Engineer: The target is a thioesterase domain-containing protein from Actinomycetota.

Target sequence: MSDTNDTSIPVEEFLKHMPYGMGGMNEKLGVELLYISAERVEGRMPVAGNEQPMGLLHGGASIALAETLGSVGSAIHAMANGGVAVGVDINATHHRAATSGYVHAVATAIHRGRTSAAYEIVITNDEGKRVCTSRITCAIVPADRFA

Starting minibinder: PTREERLVRAISAANNPSAEELAEMIRQLREAAKGAEPALRATVLELLDINEGLVRKLPGMGPRKRKILIGHIQILLLFIAMELVRDRRRRARR

Predicted starting complex, target first:
Amino acid sequence: MSDTNDTSIPVEEFLKHMPYGMGGMNEKLGVELLYISAERVEGRMPVAGNEQPMGLLHGGASIALAETLGSVGSAIHAMANGGVAVGVDINATHHRAATSGYVHAVATAIHRGRTSAAYEIVITNDEGKRVCTSRITCAIVPADRFA
Amino acid sequence: PTREERLVRAISAANNPSAEELAEMIRQLREAAKGAEPALRATVLELLDINEGLVRKLPGMGPRKRKILIGHIQILLLFIAMELVRDRRRRARR
């Protein structure tokens, strides 16, 4: 593992060892992880059930999807150093409405350091058009100091 | 199946392993790493050293934190085992 981005972990194996699985929020939103590694994480989320009052995908749901993917990538990266990842900040720009089907997210590492990791998340609709661009920064703290 | 493949299966199948069970997995992974390509072996041994230190601290942790960290360690050990399988397959093809 001189470079952990060359190895993905099967999603089912990852979830099997997580005591809370995807977590309650991701279950409510319908977030699915499709590919995970330290360099790249892929997932998707349905529009149905995640609408804002005008019937469009809620921008906050997109941000929750982005948070999830960046946090998973940060966690995989942190494991290689005996650490855990803690979210610090996230931002997002919403470019295009999504009205049906799924949104598809790809998180790609911007920076994988000893004490921090950052990911860019691009969210697209079923036609491949960009819906949202996000960046998340996570701090990496020693696992034995995790509260 | 190879030793490495048996390790992938055993680590994947373990349910909420104890600190002692995790330590044994680490010992077996160290042994399996001896045959690995030198750069991979060095990386694996470093990761195993870090996680062995964490395993030794598990008994002193509260139960919620311990359960979360056991899952964390198990995922990493599975990742290492899978890399060793890939390495062995590459060496067998030469």

Analyst: Every structure and outcome here comes from prediction, with none measured.

Engineer: Tell me if the binder mutations N51->H, Q74->H and I75->P compromise binding.

Analyst: Yes, predicted binding suffers severely, so the starting design remains the parent. On its helix 4, Q74 hydrogen-bonds to target H17 and I75 nestles among target F14, H17, M18 and M79; N51 has no stable partner. The mutant cannot be placed reliably. Helix-breaking proline is a likely cause, though not isolated.

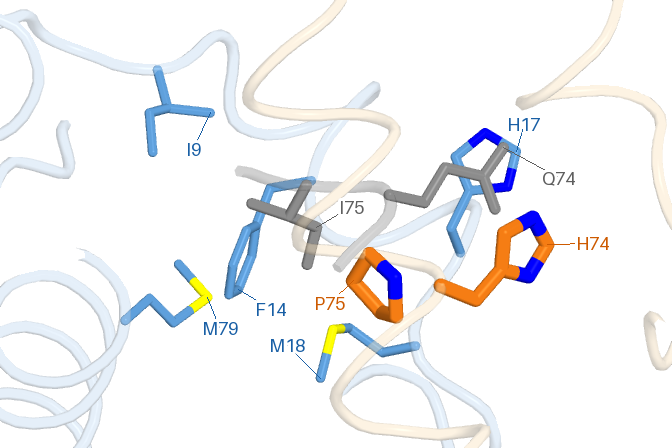
I75->P and Q74->H, old side chains gray and new ones orange, with target F14, H17, M18 and M79 in blue. The close-ups each come from a single predicted structure, whose polar contacts are dashed; the text counts only contacts that most of the models share.

Engineer: Would I50->V, R64->K and Q74->V make a stronger or weaker binder?

Analyst: Neither; predicted binding is comparable, and the parent stays. Binder positions 50 and 64 only graze the target either way. V74 still rests against target H17 without glutamine's hydrogen bond, while binder S12 gains a backbone bond to that histidine, perhaps compensating.

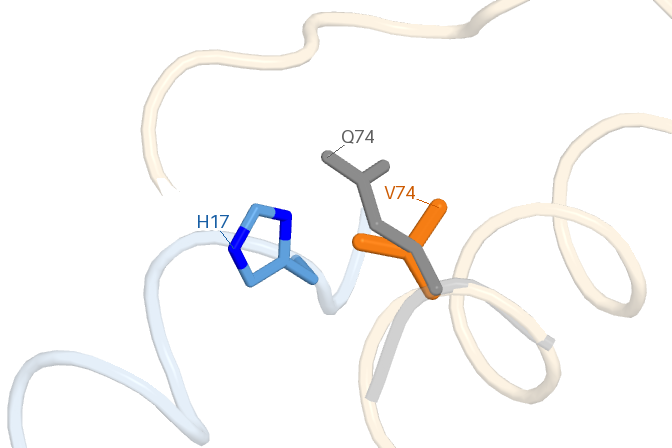
Q74->V beside target H17.

Engineer: Is I11->V predicted to improve on the parent?

Analyst: No, it is roughly equal and is not kept. Either side chain on helix 1 merely brushes target H17, so losing a methyl group probably matters little.

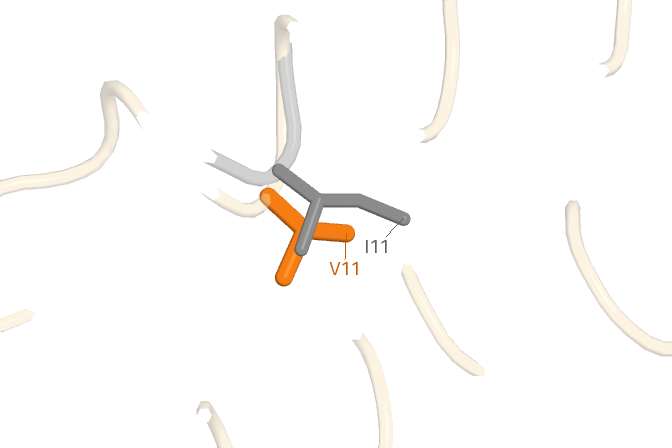
I11->V, with no target residue near enough to draw.

Engineer: Does the mutant with K65->G and R86->P gain or lose affinity?

Analyst: It loses predicted affinity. The parent's K65 hydrogen-bonds to the backbone of target D144 and F146, and its R86 to target T7. The mutant has no dependable placement. Both mutations remove bonding side chains and could destabilize helix 4.

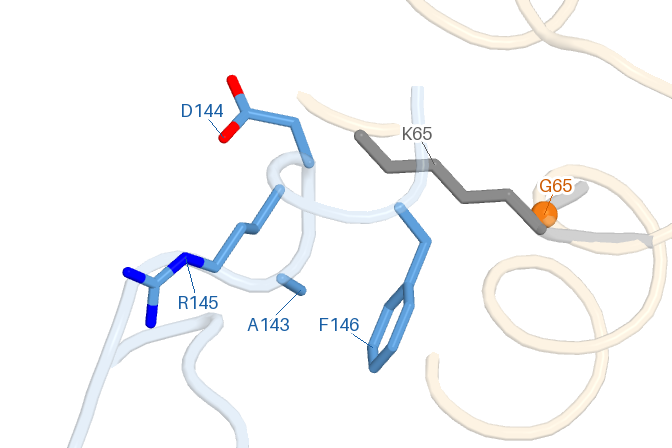
K65->G with target A143, D144, R145 and F146.

Engineer: Tell me if F79->L compromises binding.

Analyst: It doesn't; predicted binding strengthens greatly, and this becomes the parent. On helix 4, phenylalanine lies against target T4, T7 and I9, and leucine retains T7 and I9. A smaller, flexible hydrophobic side chain may fit this loop more easily, though no new contact explains the gain.

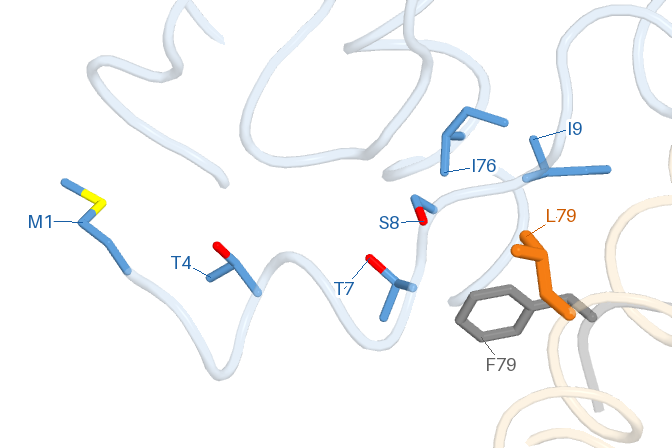
F79->L with target T4, T7, I9 and I76.

Engineer: With S12->Q, I68->V and R90->K, is the binder stronger or weaker?

Analyst: Much weaker, by prediction. Binder Q12 keeps the backbone bond to target K16 but loses serine's other hydrogen bonds, to target E13 and K16. The shorter V68 keeps target F146 but loses Y20. Binder position 90 makes no lasting contact, so the other mutations are likelier causes.

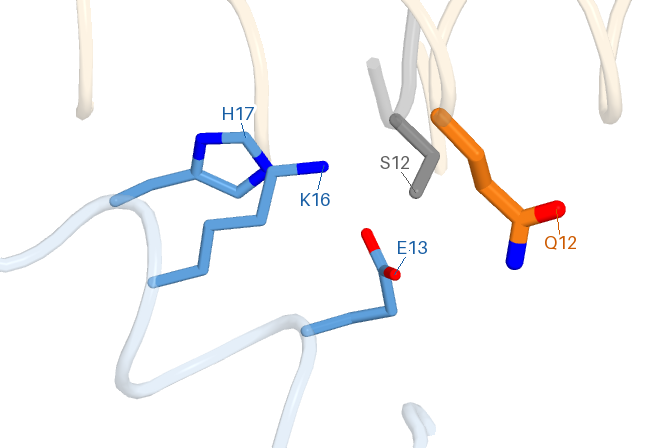
S12->Q with target E13, K16 and H17.

Engineer: Are L79->F, M82->H and R86->K together an improvement?

Analyst: No, they are predicted to be about equal, so the parent stands. Binder F79 adds contact with target S8 and I76, while position 86 stays peripheral. Binder H82 trades target P10 for I9 and a hydrogen bond to E13. That bond may offset the return of phenylalanine.

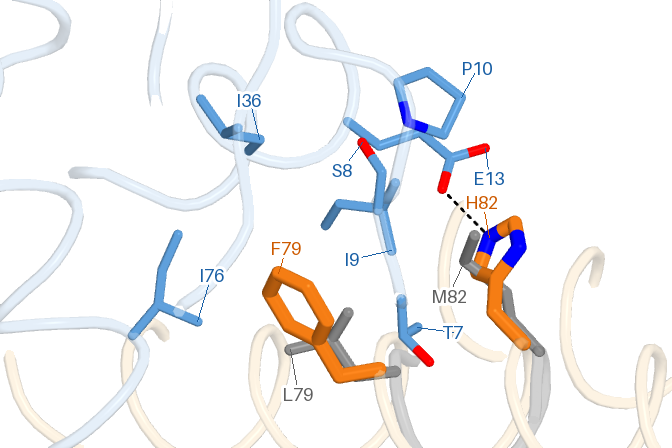
L79->F and M82->H with target T7, I9, P10, E13 and I76.

Engineer: Explain whether combining H72->R, Q74->H and L76->A gains or loses affinity.

Analyst: Computed affinity falls steeply. The parent's H72 and L76 both touch target M79, with L76 also reaching target A80, and its Q74 bonds to target H17. Adding charge and removing bulk could spoil this hydrophobic patch, but the mutant's position is too uncertain to tell.

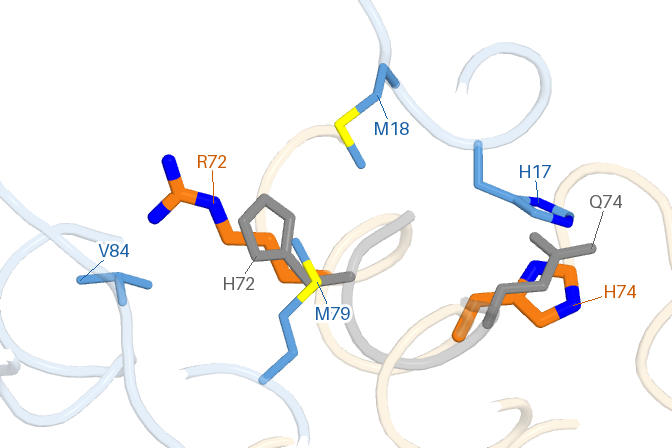
H72->R and Q74->H with target H17, M18, M79 and V84.

Engineer: Do L47->F, H72->N and R86->K compromise binding?

Analyst: No, modelled binding is far stronger, making this the new parent. Binder F47, on helix 3, still meets target A80, and the smaller N72 still meets target M79. Binder K86 now hydrogen-bonds to target T7, and binder I50 settles against target N81. No single mutation can take the credit.

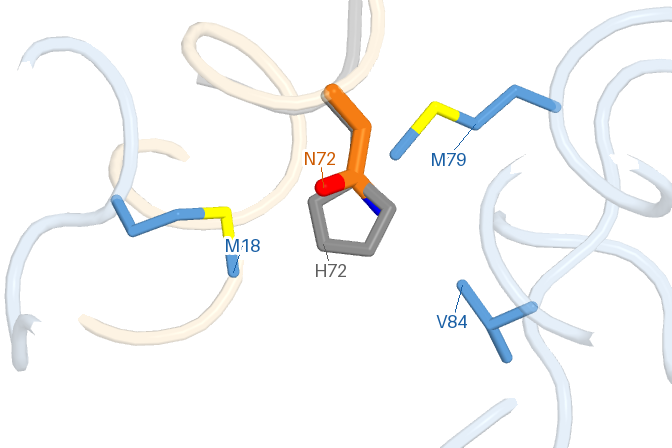
H72->N with target M18, M79 and V84.

Engineer: If F47->L, L69->W and L76->A are made, is the result stronger or weaker?

Analyst: Weaker, as predicted. On helix 4, W69 adds target V84 and A147 to leucine's partners, A143 and F146, while binder A76 scarcely reaches target M79. Binder K57 also loses its salt bridge to target D144. The added contacts apparently cannot repay those losses.

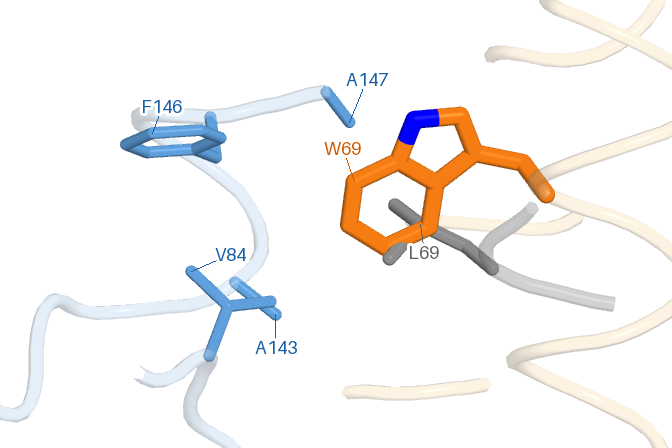
L69->W with target V84, A143, F146 and A147.

Engineer: Is L76->A alone an improvement on the parent?

Analyst: No, it is a predicted step backward. Leucine sits against target M79 and A80, whereas alanine hardly reaches either. This nonpolar stretch of target helix seems to need a longer hydrophobic partner.

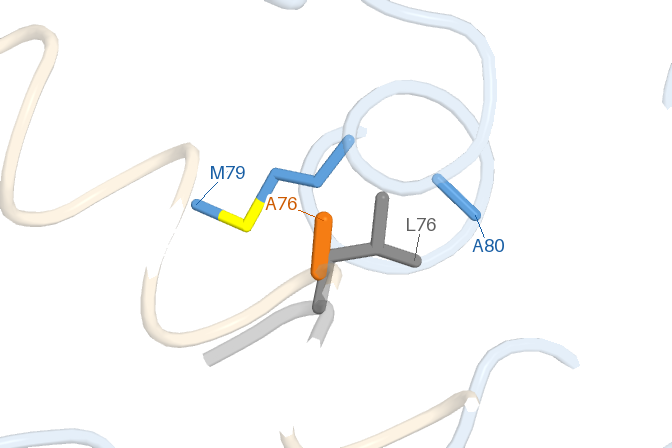
L76->A opposite target M79 and A80.

Engineer: Does the mutant with F47->L, L69->W and N72->H gain or lose affinity?

Analyst: It loses computed affinity. Binder positions 47 and 72 keep target A80 and M79, respectively. W69 again spreads onto target V84 and A147, while target D144 loses its salt bridge with binder K57 and its contact with binder M61. The bulky ring may displace these neighbours.

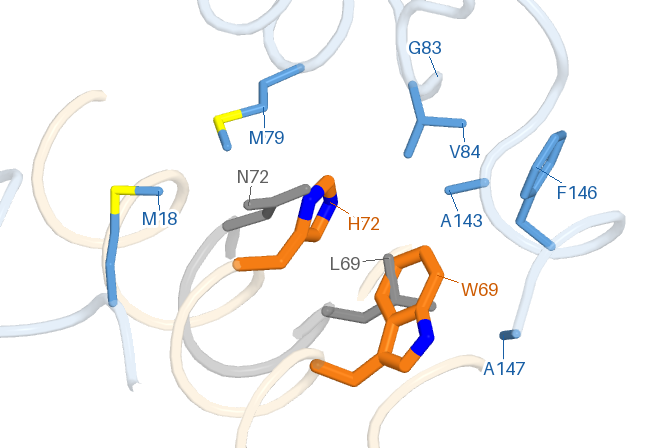
L69->W and N72->H with target M79, V84, A143 and F146.

Engineer: Tell me if L69->W by itself compromises binding.

Analyst: Yes, predicted binding is badly compromised. Tryptophan keeps target A143 but leaves F146 for G82, G83 and V84. Binder M61 loses its contact with target D144, and binder R64 and K65 lose hydrogen bonds to the backbone of target A147 and D144, respectively. The site appears too tight for tryptophan. The milder losses in the earlier combinations may reflect the ring staying on target F146.

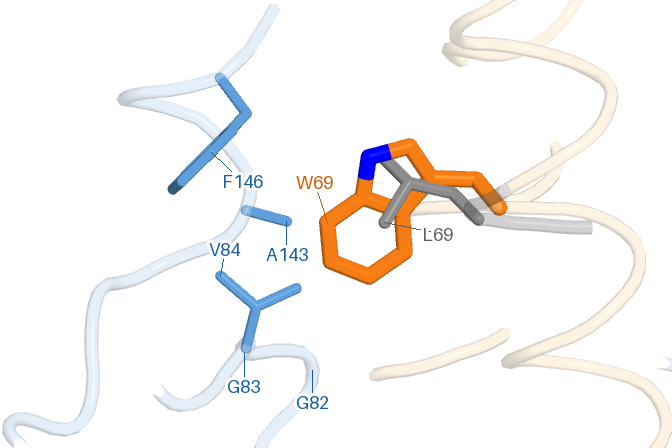
L69->W with target G82, G83, V84, A143 and F146.

Engineer: Would L69->W, L76->V and L79->M give a stronger or weaker binder?

Analyst: A far weaker one is expected. W69 again turns toward target G82 and G83. Binder V76 loses target A80, and the binder's new methionine loses target I9. Tryptophan alone does similar damage, so the cost of the others is unclear.

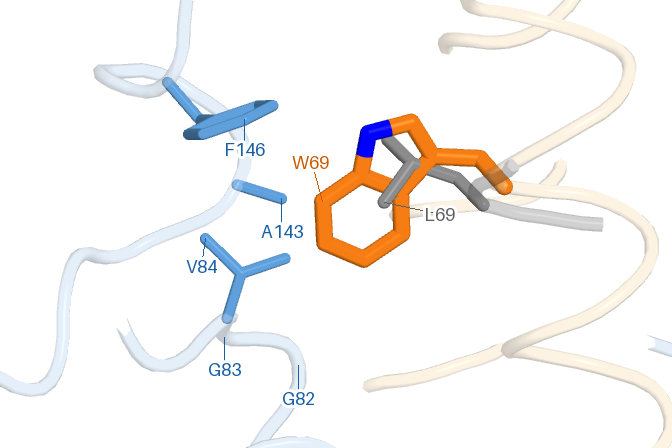
L69->W beside target G82, G83, V84, A143 and F146.

Engineer: Do R64->I, K65->N and I75->L improve on the parent?

Analyst: No, the prediction is a large step backward. Binder I64 gives up the bond to the backbone of target A147, and the shorter N65 keeps the bond to target F146 but not D144. Binder L75 loses target M18. Reduced reach, lost positive charge near an aspartate and altered branching could each contribute.

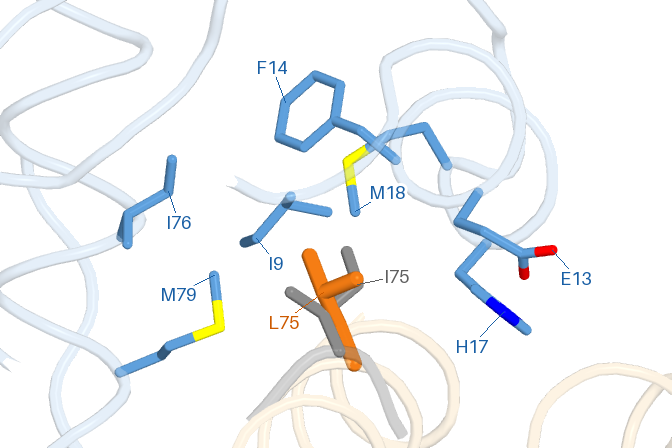
I75->L with target I9, F14, H17, M18 and M79.

Engineer: Explain whether F47->H with I50->V gains or loses affinity.

Analyst: It gains predicted affinity and becomes the parent. On helix 3, H47 keeps target A80 and V50 keeps target N81. Binder K65 gains contact with target D144, while binder R64 loses its bond to target A147. Smaller side chains may let the helix settle better, but the contacts do not clearly explain the gain.

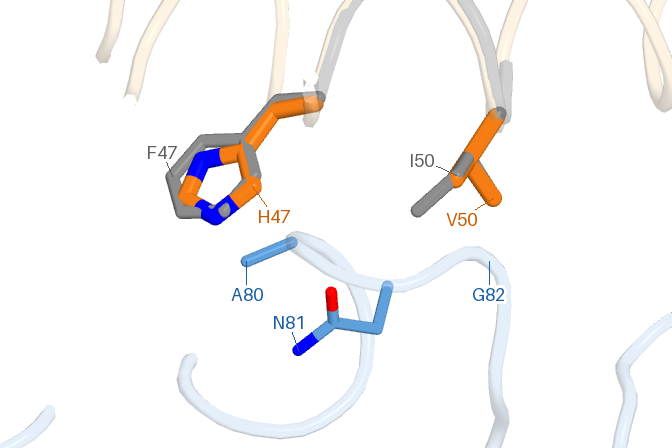
I50->V and F47->H with target A80, N81 and G82.

Engineer: Which design ranks best overall?

Analyst: This last parent, predicted to bind far better than the start. It carries L47->H, I50->V, H72->N, F79->L and R86->K.

Final sequence: PTREERLVRAISAANNPSAEELAEMIRQLREAAKGAEPALRATVLEHLDVNEGLVRKLPGMGPRKRKILIGNIQILLLLIAMELVKDRRRRARR

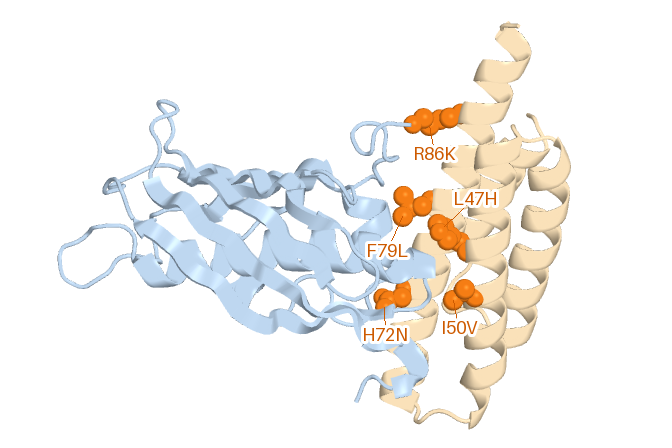
The final complex, target pale blue and binder pale orange, with side chains that differ from the start as orange spheres.

Engineer: What does this target want from a binder?

Analyst: The predictions favor medium-sized hydrophobic side chains along helix 4. Single mutations support binder L69 against target A143, binder L76 against target M79 and A80, and binder L79 by the target loop around T7. Binder I75, against target F14 and H17, also looks central, though it only changes alongside other positions.

Around that core, with less direct evidence, they favor polar partners: binder S12 for target E13 and K16, and the long, positive binder K57 and K65 for target D144 and the nearby backbone. The binder's H47, V50, N72 and K86 are favored in combinations, and its positions 11 and 74 tolerate valine.

They disfavor tryptophan at binder position 69, alanine at 76, and combinations that put proline or glycine into helix 4. Touching more of the target is no guarantee: a side chain fares best when it fills its site and leaves its neighbours' interactions in place.